# Side-chain substitutions in a minibinder for a DUF2796 protein

The target was a DUF2796 domain-containing protein from the gill symbiont of Solemya velum, and the sequence used may be just one domain of it.

Target sequence: MTLLFSSLLIYPIQILASEHEHDHEHHAAHVHGEAQLLIAVDSHHLDIEFSSPAMNLVGFEYQPQNNSQLEAVKSAIDILNQPDQLFILPIDAECEALSLNVESPFSGHEEHAHGEETHSDFAAHYHFQCANMSQLKRIEINIFKQFPATDVIEVQSISRQGQQKRDLTPEHNSVEL

The site lay mostly on β-strands and their neighbouring loops, mixing hydrophobic, polar and acidic side chains. The 63-residue starting binder met it through its N-terminal loop and its first and third helices.

Starting binder: MLNIYKFLFRVVKYRFKDDFPDEVEDLDLNDPEDQKIFIDEMIEFARSIGDPVWLRVFLPYRQ

In silico complex, binder last:
């Protein structure tokens, strides 16, 4: 059971998971099964950042130790480099991915002691330009299908409508903009 | 965990390129003091370019 949130909080001081407060002291909580999306929309651009514990994407959080694990990392990177498989955008919005960048936690040459407290996250950044932004009313998040160990995605979206936060699940996987 | 300030920095810098203010390039956006400076500078920037969308984005972050 990974809900160590039953500890405390809070600042000495404990933070309940639902409070959104930025706590500088121990905010680096890393929860398997959870991932994050940040979305920003303006007149012609859609920007998305995705972050997930490596456990959700490849099933481990240490340096790959065999060919099966190396293939899992390569597969995760390949999937993350295909934003059209992760984010279903309305065709009428006419969006085009201008650039993307995928960061794997396994590219470093660092040795980790047997600790577990490794912060092994994948991150991906996507920049889209959309010719018909008025048609970009929602985004379907297909991440749960591509990475089934993902249970919840916390989304924060920023648009002309303001800021919204919501949690997505496999059953409710759409973000309204 | 994603940092909303770093995200906003990257988005605005990518979007405005050469018009993006140099004053914020050296900030450490993990530092709450620098986060505050960043937000104040972004509000001023959004006003200077007359962009109501980005102004609306940054105003709630002002401390």
């Amino acid at each position: 059971m990974t809900l160590l949130f039953s500890s405390l909080l809070i600042y000495p001081i404990q933070i309940l998971a639902s409070e959104h407060e930025h706590d500088h002291e121990h905010h680096a909580a890393h929860v398997h099964g959870e991932a994050q999306l940040l979305i920003a929309v303006d007149s012609h651009h859609l920007d998305i950042e995705f972050s997930s514990p490596a456990m959700n994407l490849v099933g481990f959080e240490y340096q790959p130790q065999n060919n099966s694990q190396l293939e899992a990392v390569k597969s995760a990177i390949d999937i993350l480099n295909q934003p059209d498989q992760l984010f279903i955008l309305p065709i009428d919005a006419e969006c085009e991915a201008l650039s993307l960048n995928v960061e794997s936690p396994f590219s470093g040459h660092e040795e980790h002691a047997h600790g577990e407290e490794t912060h092994s996250d994948f991150a991906a950044h996507y920049h889209f330009q959309c010719a018909n932004m008025s048609q970009l009313k929602r985004i379907e998040i297909n991440i749960f299908k591509q990475f089934p160990a993902t249970d919840v995605i916390e989304v924060q979206s920023i648009s002309r409508q303001g800021q919204q936060k919501r949690d997505l699940t496999p059953e409710h996987n759409s973000v309204e903009l | 965990m994603l940092n909303i300030y770093k995200f906003l920095f990257r988005v605005v810098k990518y979007r405005f390129k050469d018009d993006f203010p140099d004053e914020v390039e050296d900030l450490d956006l993990n530092d709450p003091e620098d986060q505050k400076i960043f937000i104040d500078e972004m509000i001023e920037f959004a006003r200077s370019i007359g962009d109501p969308v980005w102004l609306r984005v940054f105003l709630p972050y002002r401390q």

All structures and outcomes here were computed by a predictive model, and none was measured. Each round made one substitution in the template, meaning the best design up to that point.

## Round 1: Y61F

Binder Y61, in the third helix, lay against target Q163 and hydrogen-bonded to it. The binder bearing Y61F was predicted to outperform the starting design and became the template. Phenylalanine gave up the hydrogen bond but kept the packing, suggesting that the ring was the useful part.

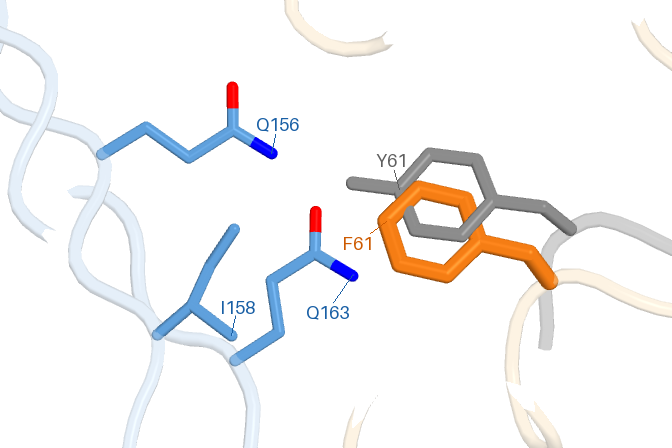
Y61F beside target Q156, I158 and Q163, with the old side chain gray, the new one orange and target residues blue. Each close-up shows one of several predicted models, with close polar atoms joined by dashes; a bond that most other predictions lack is treated as absent in the text.

## Round 2: F61Q

Glutamine next replaced the binder ring resting on target Q163. Relative to the template, F61Q weakened the modelled interaction, so F61 stayed. Q61 hydrogen-bonded to Q163 without packing against it, while binder I4 lost target L38 and binder F7 lost target D47. Across the three residues tried, a nonpolar ring seemed worth more than a hydrogen bond.

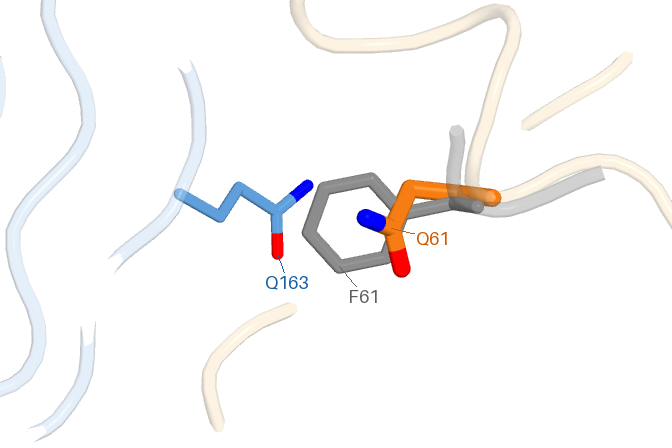
F61Q with target Q163.

## Round 3: D22K

Binder D22 sat in a loop, without lasting target contact. For predicted binding, D22K was about neutral and was not kept. Lysine found no steady partner either, which probably explains why reversing the charge mattered so little.

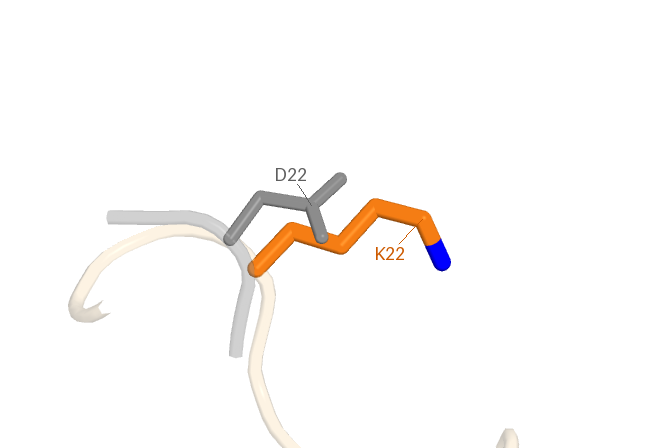
D22K, with no target residue near enough to draw.

## Round 4: M1I

In the template, the binder's N-terminal M1 touched target A29, and its backbone hydrogen-bonded to target D121. The M1I variant was expected to bind about as strongly, and methionine remained. Isoleucine touched target A28 instead and preserved the backbone bond, an interaction that needs no particular side chain.

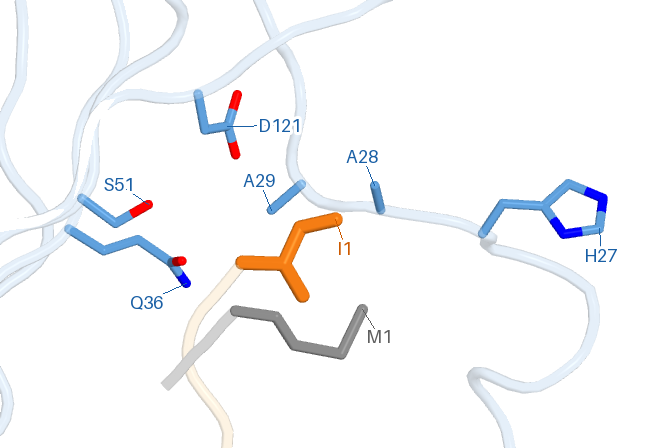
M1I among target H27, A28, A29, Q36, S51 and D121.

## Round 5: I4N

Binder I4, early in the first helix, nestled against target L38, Q156 and I158. The computed outcome of I4N was a loss of binding, and it was dropped. Asparagine only grazed L38, and the binder shifted. Its L2 lost target Q36 and L38, including the backbone bond to Q36, and its D51 approached the like-charged target D42. A polar amide apparently could not anchor this largely hydrophobic patch.

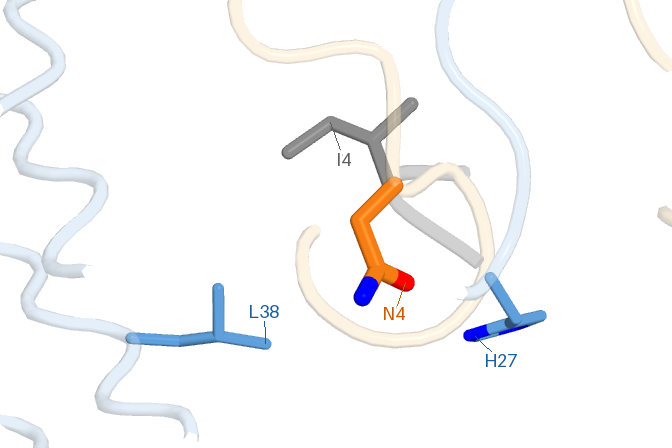
I4N near target H27 and L38, with the old binder laid onto the new pose.

## Round 6: Y14W

Binder Y14, further along that helix, hydrogen-bonded to target S99 and leaned on H127. The predicted affinity of Y14W came out roughly even with the template, which was retained. Tryptophan packed against target L98 and H127, perhaps offsetting the missing hydrogen bond. Binder R56 also stopped packing against target R160.

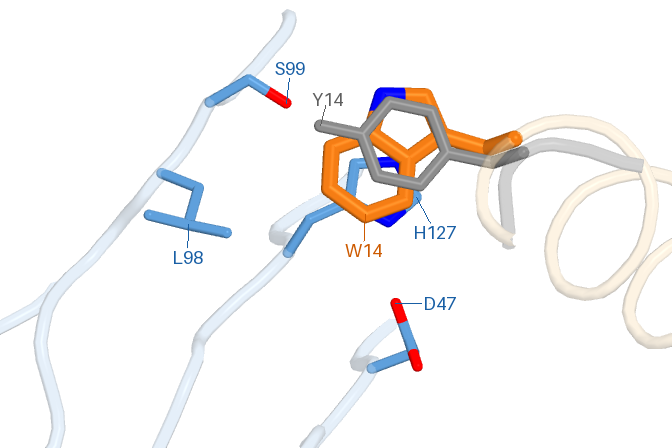
Y14W with target D47, L98, S99 and H127.

## Round 7: L8W

Binder L8, in the first helix, made a hydrophobic contact with target I158. The binder bearing L8W fell far below the template in the prediction and was discarded. The model could not place it with confidence, so no new contacts could be read. The bulky indole may have been too large for the space.

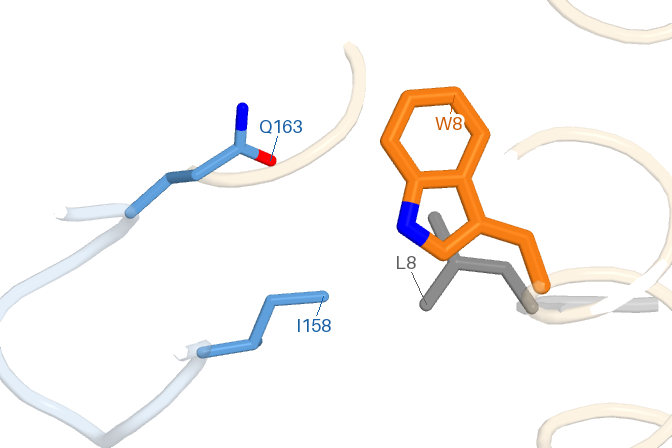
L8W near target I158 and Q163.

## Round 8: V11Q

Binder V11, also in the first helix, rested against target D47. V11Q made the computed interaction weaker, so valine stayed. Glutamine reached target A40 as well as D47, and binder L2 and V57 gained contacts. However, binder I4 lost target I158, and binder R15 lost target H45. The longer, polar side chain may have unsettled a spot better suited to a compact one.

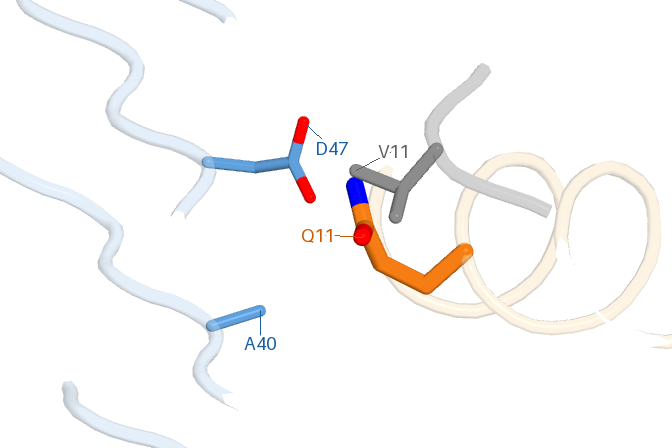
V11Q with target A40 and D47.

## Round 9: R15F

Binder R15, in the first helix, formed salt bridges with target D42 and D47, and both packed against and hydrogen-bonded to H45. R15F was severely detrimental to predicted binding and was set aside. Phenylalanine still touched D42 and H45, and several contacts changed elsewhere. The likeliest cost was leaving the target's carboxylates without this positive partner.

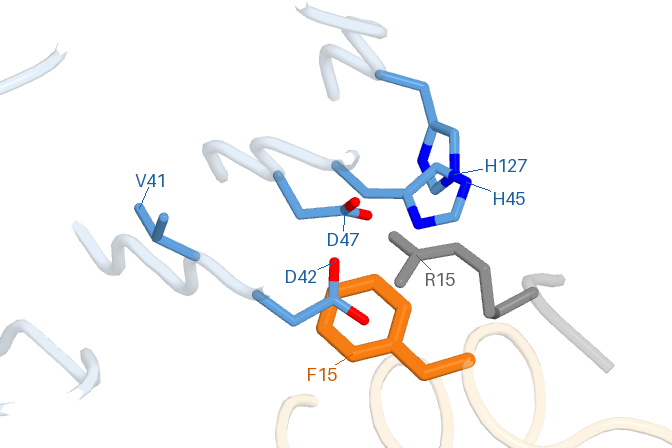
R15F among target V41, D42, H45, D47 and H127.

## Round 10: R10F

Binder R10, on the same helix, formed a salt bridge with target E49. In the R10F variant, modelled binding was weaker than in the template, which kept its arginine. The ring made no persistent contact, so the ion pair was apparently lost with nothing in return. Binder R56 also ceased packing against target R160.

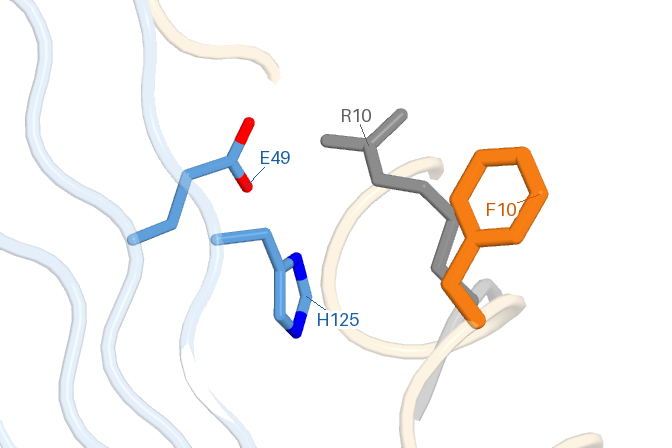
R10F near target E49 and H125.

## Round 11: I39L

The binder's own I39, in the second helix, had no regular contact with the target. The predicted result of I39L was a loss of binding, and it was not adopted. Leucine stayed off the interface too, though binder R15 lost its hydrogen bond to target H45 and binder R56 its packing on target R160. The contacts offered no direct explanation, but altered packing within the binder was possible.

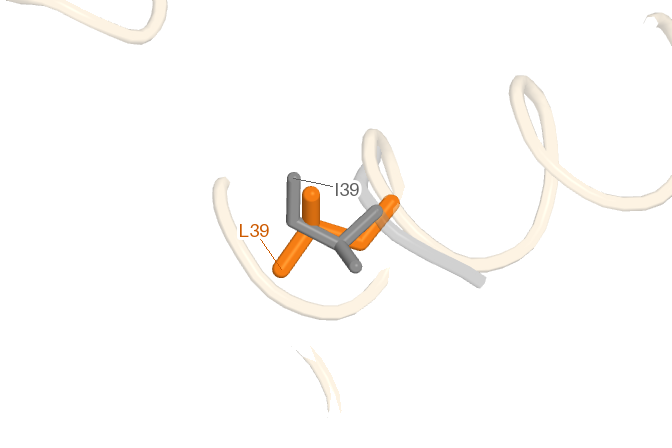
Binder I39L, with no target residue close enough to show.

## Round 12: F7I

Binder F7, in the first helix, spread across target L38, I39, A40, D47 and E49. The computed affinity of F7I came out far behind the template's, and phenylalanine was kept. No reliable binding arrangement emerged. Isoleucine is hydrophobic too, but its smaller, branched shape probably could not cover the strands as a flat ring did.

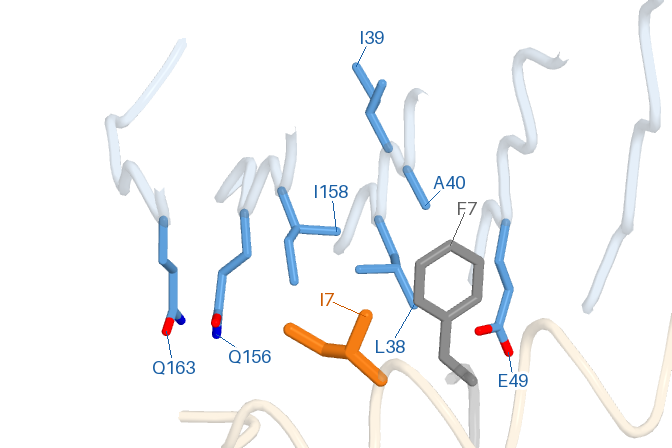
F7I with target L38, I39, A40, E49, Q156, I158 and Q163.

## Round 13: W54R

Binder W54, in the third helix, lay against target D42 and hydrogen-bonded to it. The binder bearing W54R was predicted to underperform the template and went no further. Arginine made a salt bridge with D42, but the binder moved on the target. The indole's bulk may have held it in place in a way the ion pair could not.

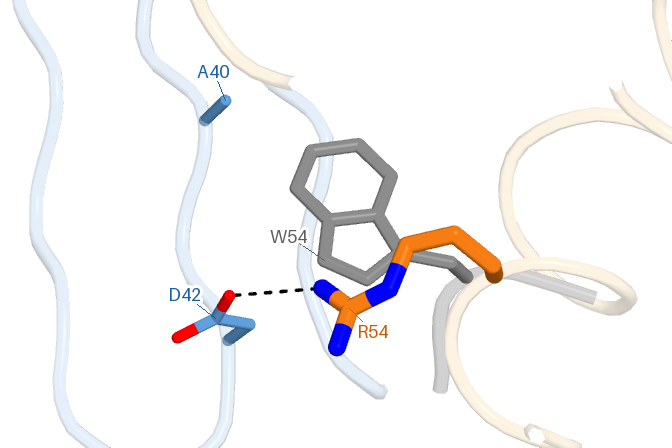
W54R beside target A40 and D42.

## Round 14: Y14R

Arginine was now tried in place of binder Y14, which contacted target S99 and H127. Y14R strengthened the modelled interaction and joined Y61F in the template. R14 kept the H127 packing and added a salt bridge to target D47, plausibly the advantage that both tyrosine and tryptophan lacked. Other contacts rearranged, with binder V11 gaining target A40 and binder R15 trading its H45 contacts for packing against target D42.

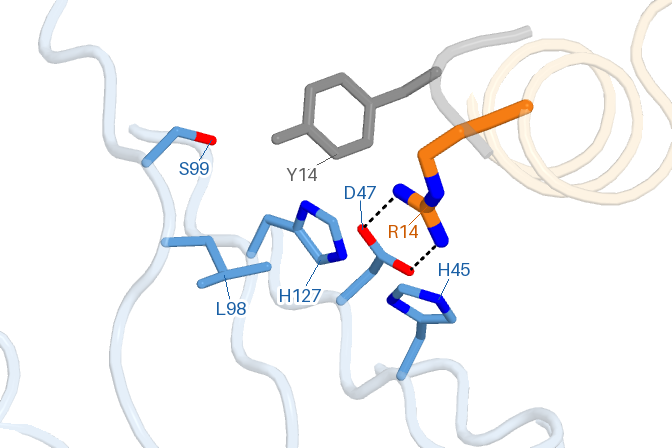
Y14R among target H45, D47, L98, S99 and H127.

## Round 15: P60E

Binder P60, late in the third helix, touched target Q163. P60E was beneficial for predicted binding and was carried forward. Glutamate hydrogen-bonded to the backbone of Q163, which proline's side chain cannot do. Removing proline may also have relaxed the helix, and this round could not separate the two effects.

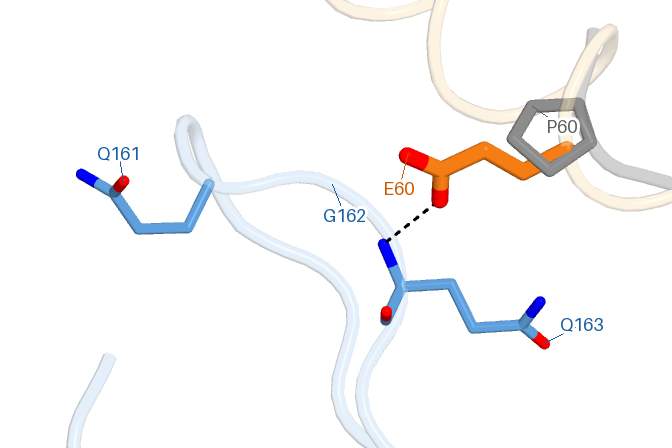
P60E with target Q161, G162 and Q163.

## Round 16: F7W

Binder F7 still covered target L38, I39, A40, D47 and E49. In the F7W variant, binding was expected to be much weaker, and the template stood. Tryptophan touched the same residues, and binder L2 lost target L37, hardly enough to explain so large a drop. Together with F7I, this suggested a close fit to phenylalanine's size and shape.

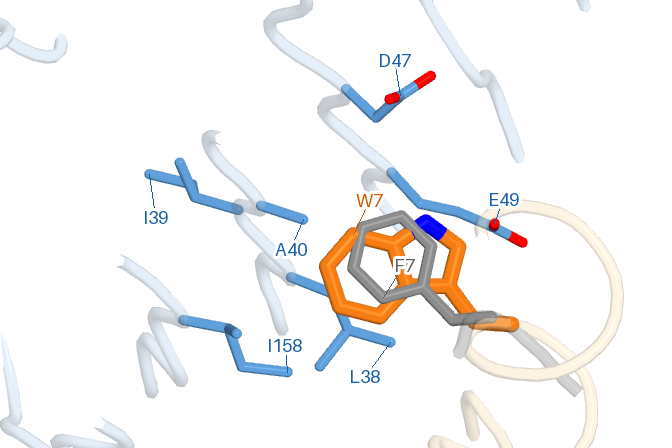
F7W over target L38, I39, A40, D47, E49 and I158.

## Round 17: R14K

Binder R14 paired with target D47 and lay against H127. The outcome of R14K was a predicted loss of binding, so arginine remained. Lysine kept H127 but missed the salt bridge, and several other contacts were exchanged. Charge alone seemed insufficient, perhaps because reaching D47 took arginine's longer side chain and broad guanidinium group.

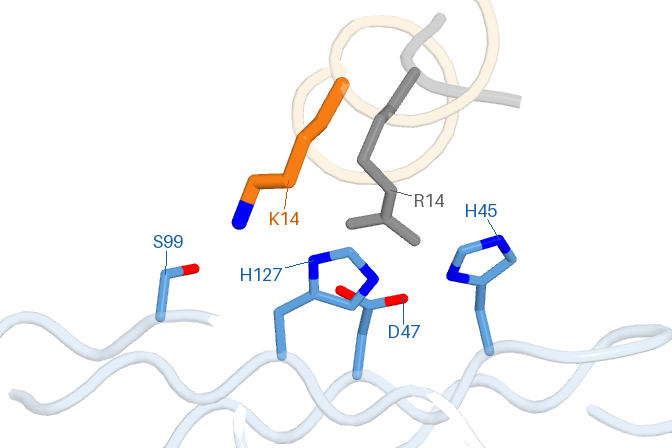
R14K with target H45, D47, S99 and H127.

## The resulting design

The best design overall combined Y14R, P60E and Y61F. Its predicted binding was far better than the starting binder's, and its interface was modelled with confidence.

Final binder: MLNIYKFLFRVVKRRFKDDFPDEVEDLDLNDPEDQKIFIDEMIEFARSIGDPVWLRVFLEFRQ

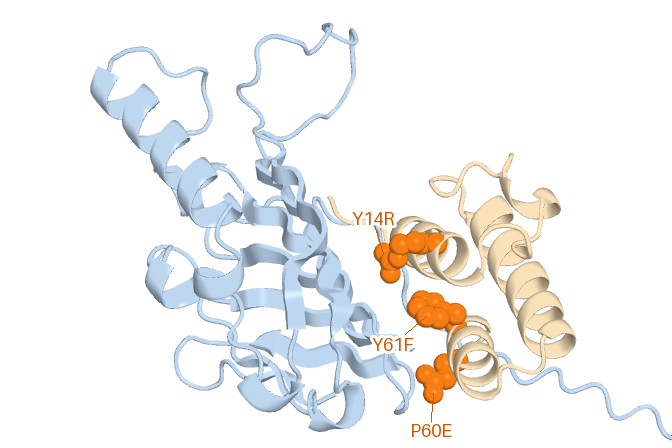
The whole final complex, with the target pale blue, the binder pale orange and side chains that differ from the start as orange spheres.

## What this target wants from a binder

The predictions favored a closely fitted hydrophobic core on the first helix. Binder position 7 needed phenylalanine over target L38, I39 and A40, supported by aliphatic I4, L8 and V11. Beside that core, they favored arginines at binder positions 10, 14 and 15, facing target E49, D47 and D42 respectively.

On the third helix, the preferred residues were tryptophan at 54 against target D42 and I158, glutamate at 60 by the target Q163 backbone, and phenylalanine at 61 against I158 and Q163. Binder positions 1 and 22 tolerated the substitutions tried.

The predictions argued against resizing F7, enlarging L8, putting polar amides at 4, 11 or 61, or replacing the interface arginines with the phenylalanine or lysine tested. They also warned against giving up W54 for a salt bridge, or assuming that a conservative substitution away from the interface, such as binder I39L, is harmless.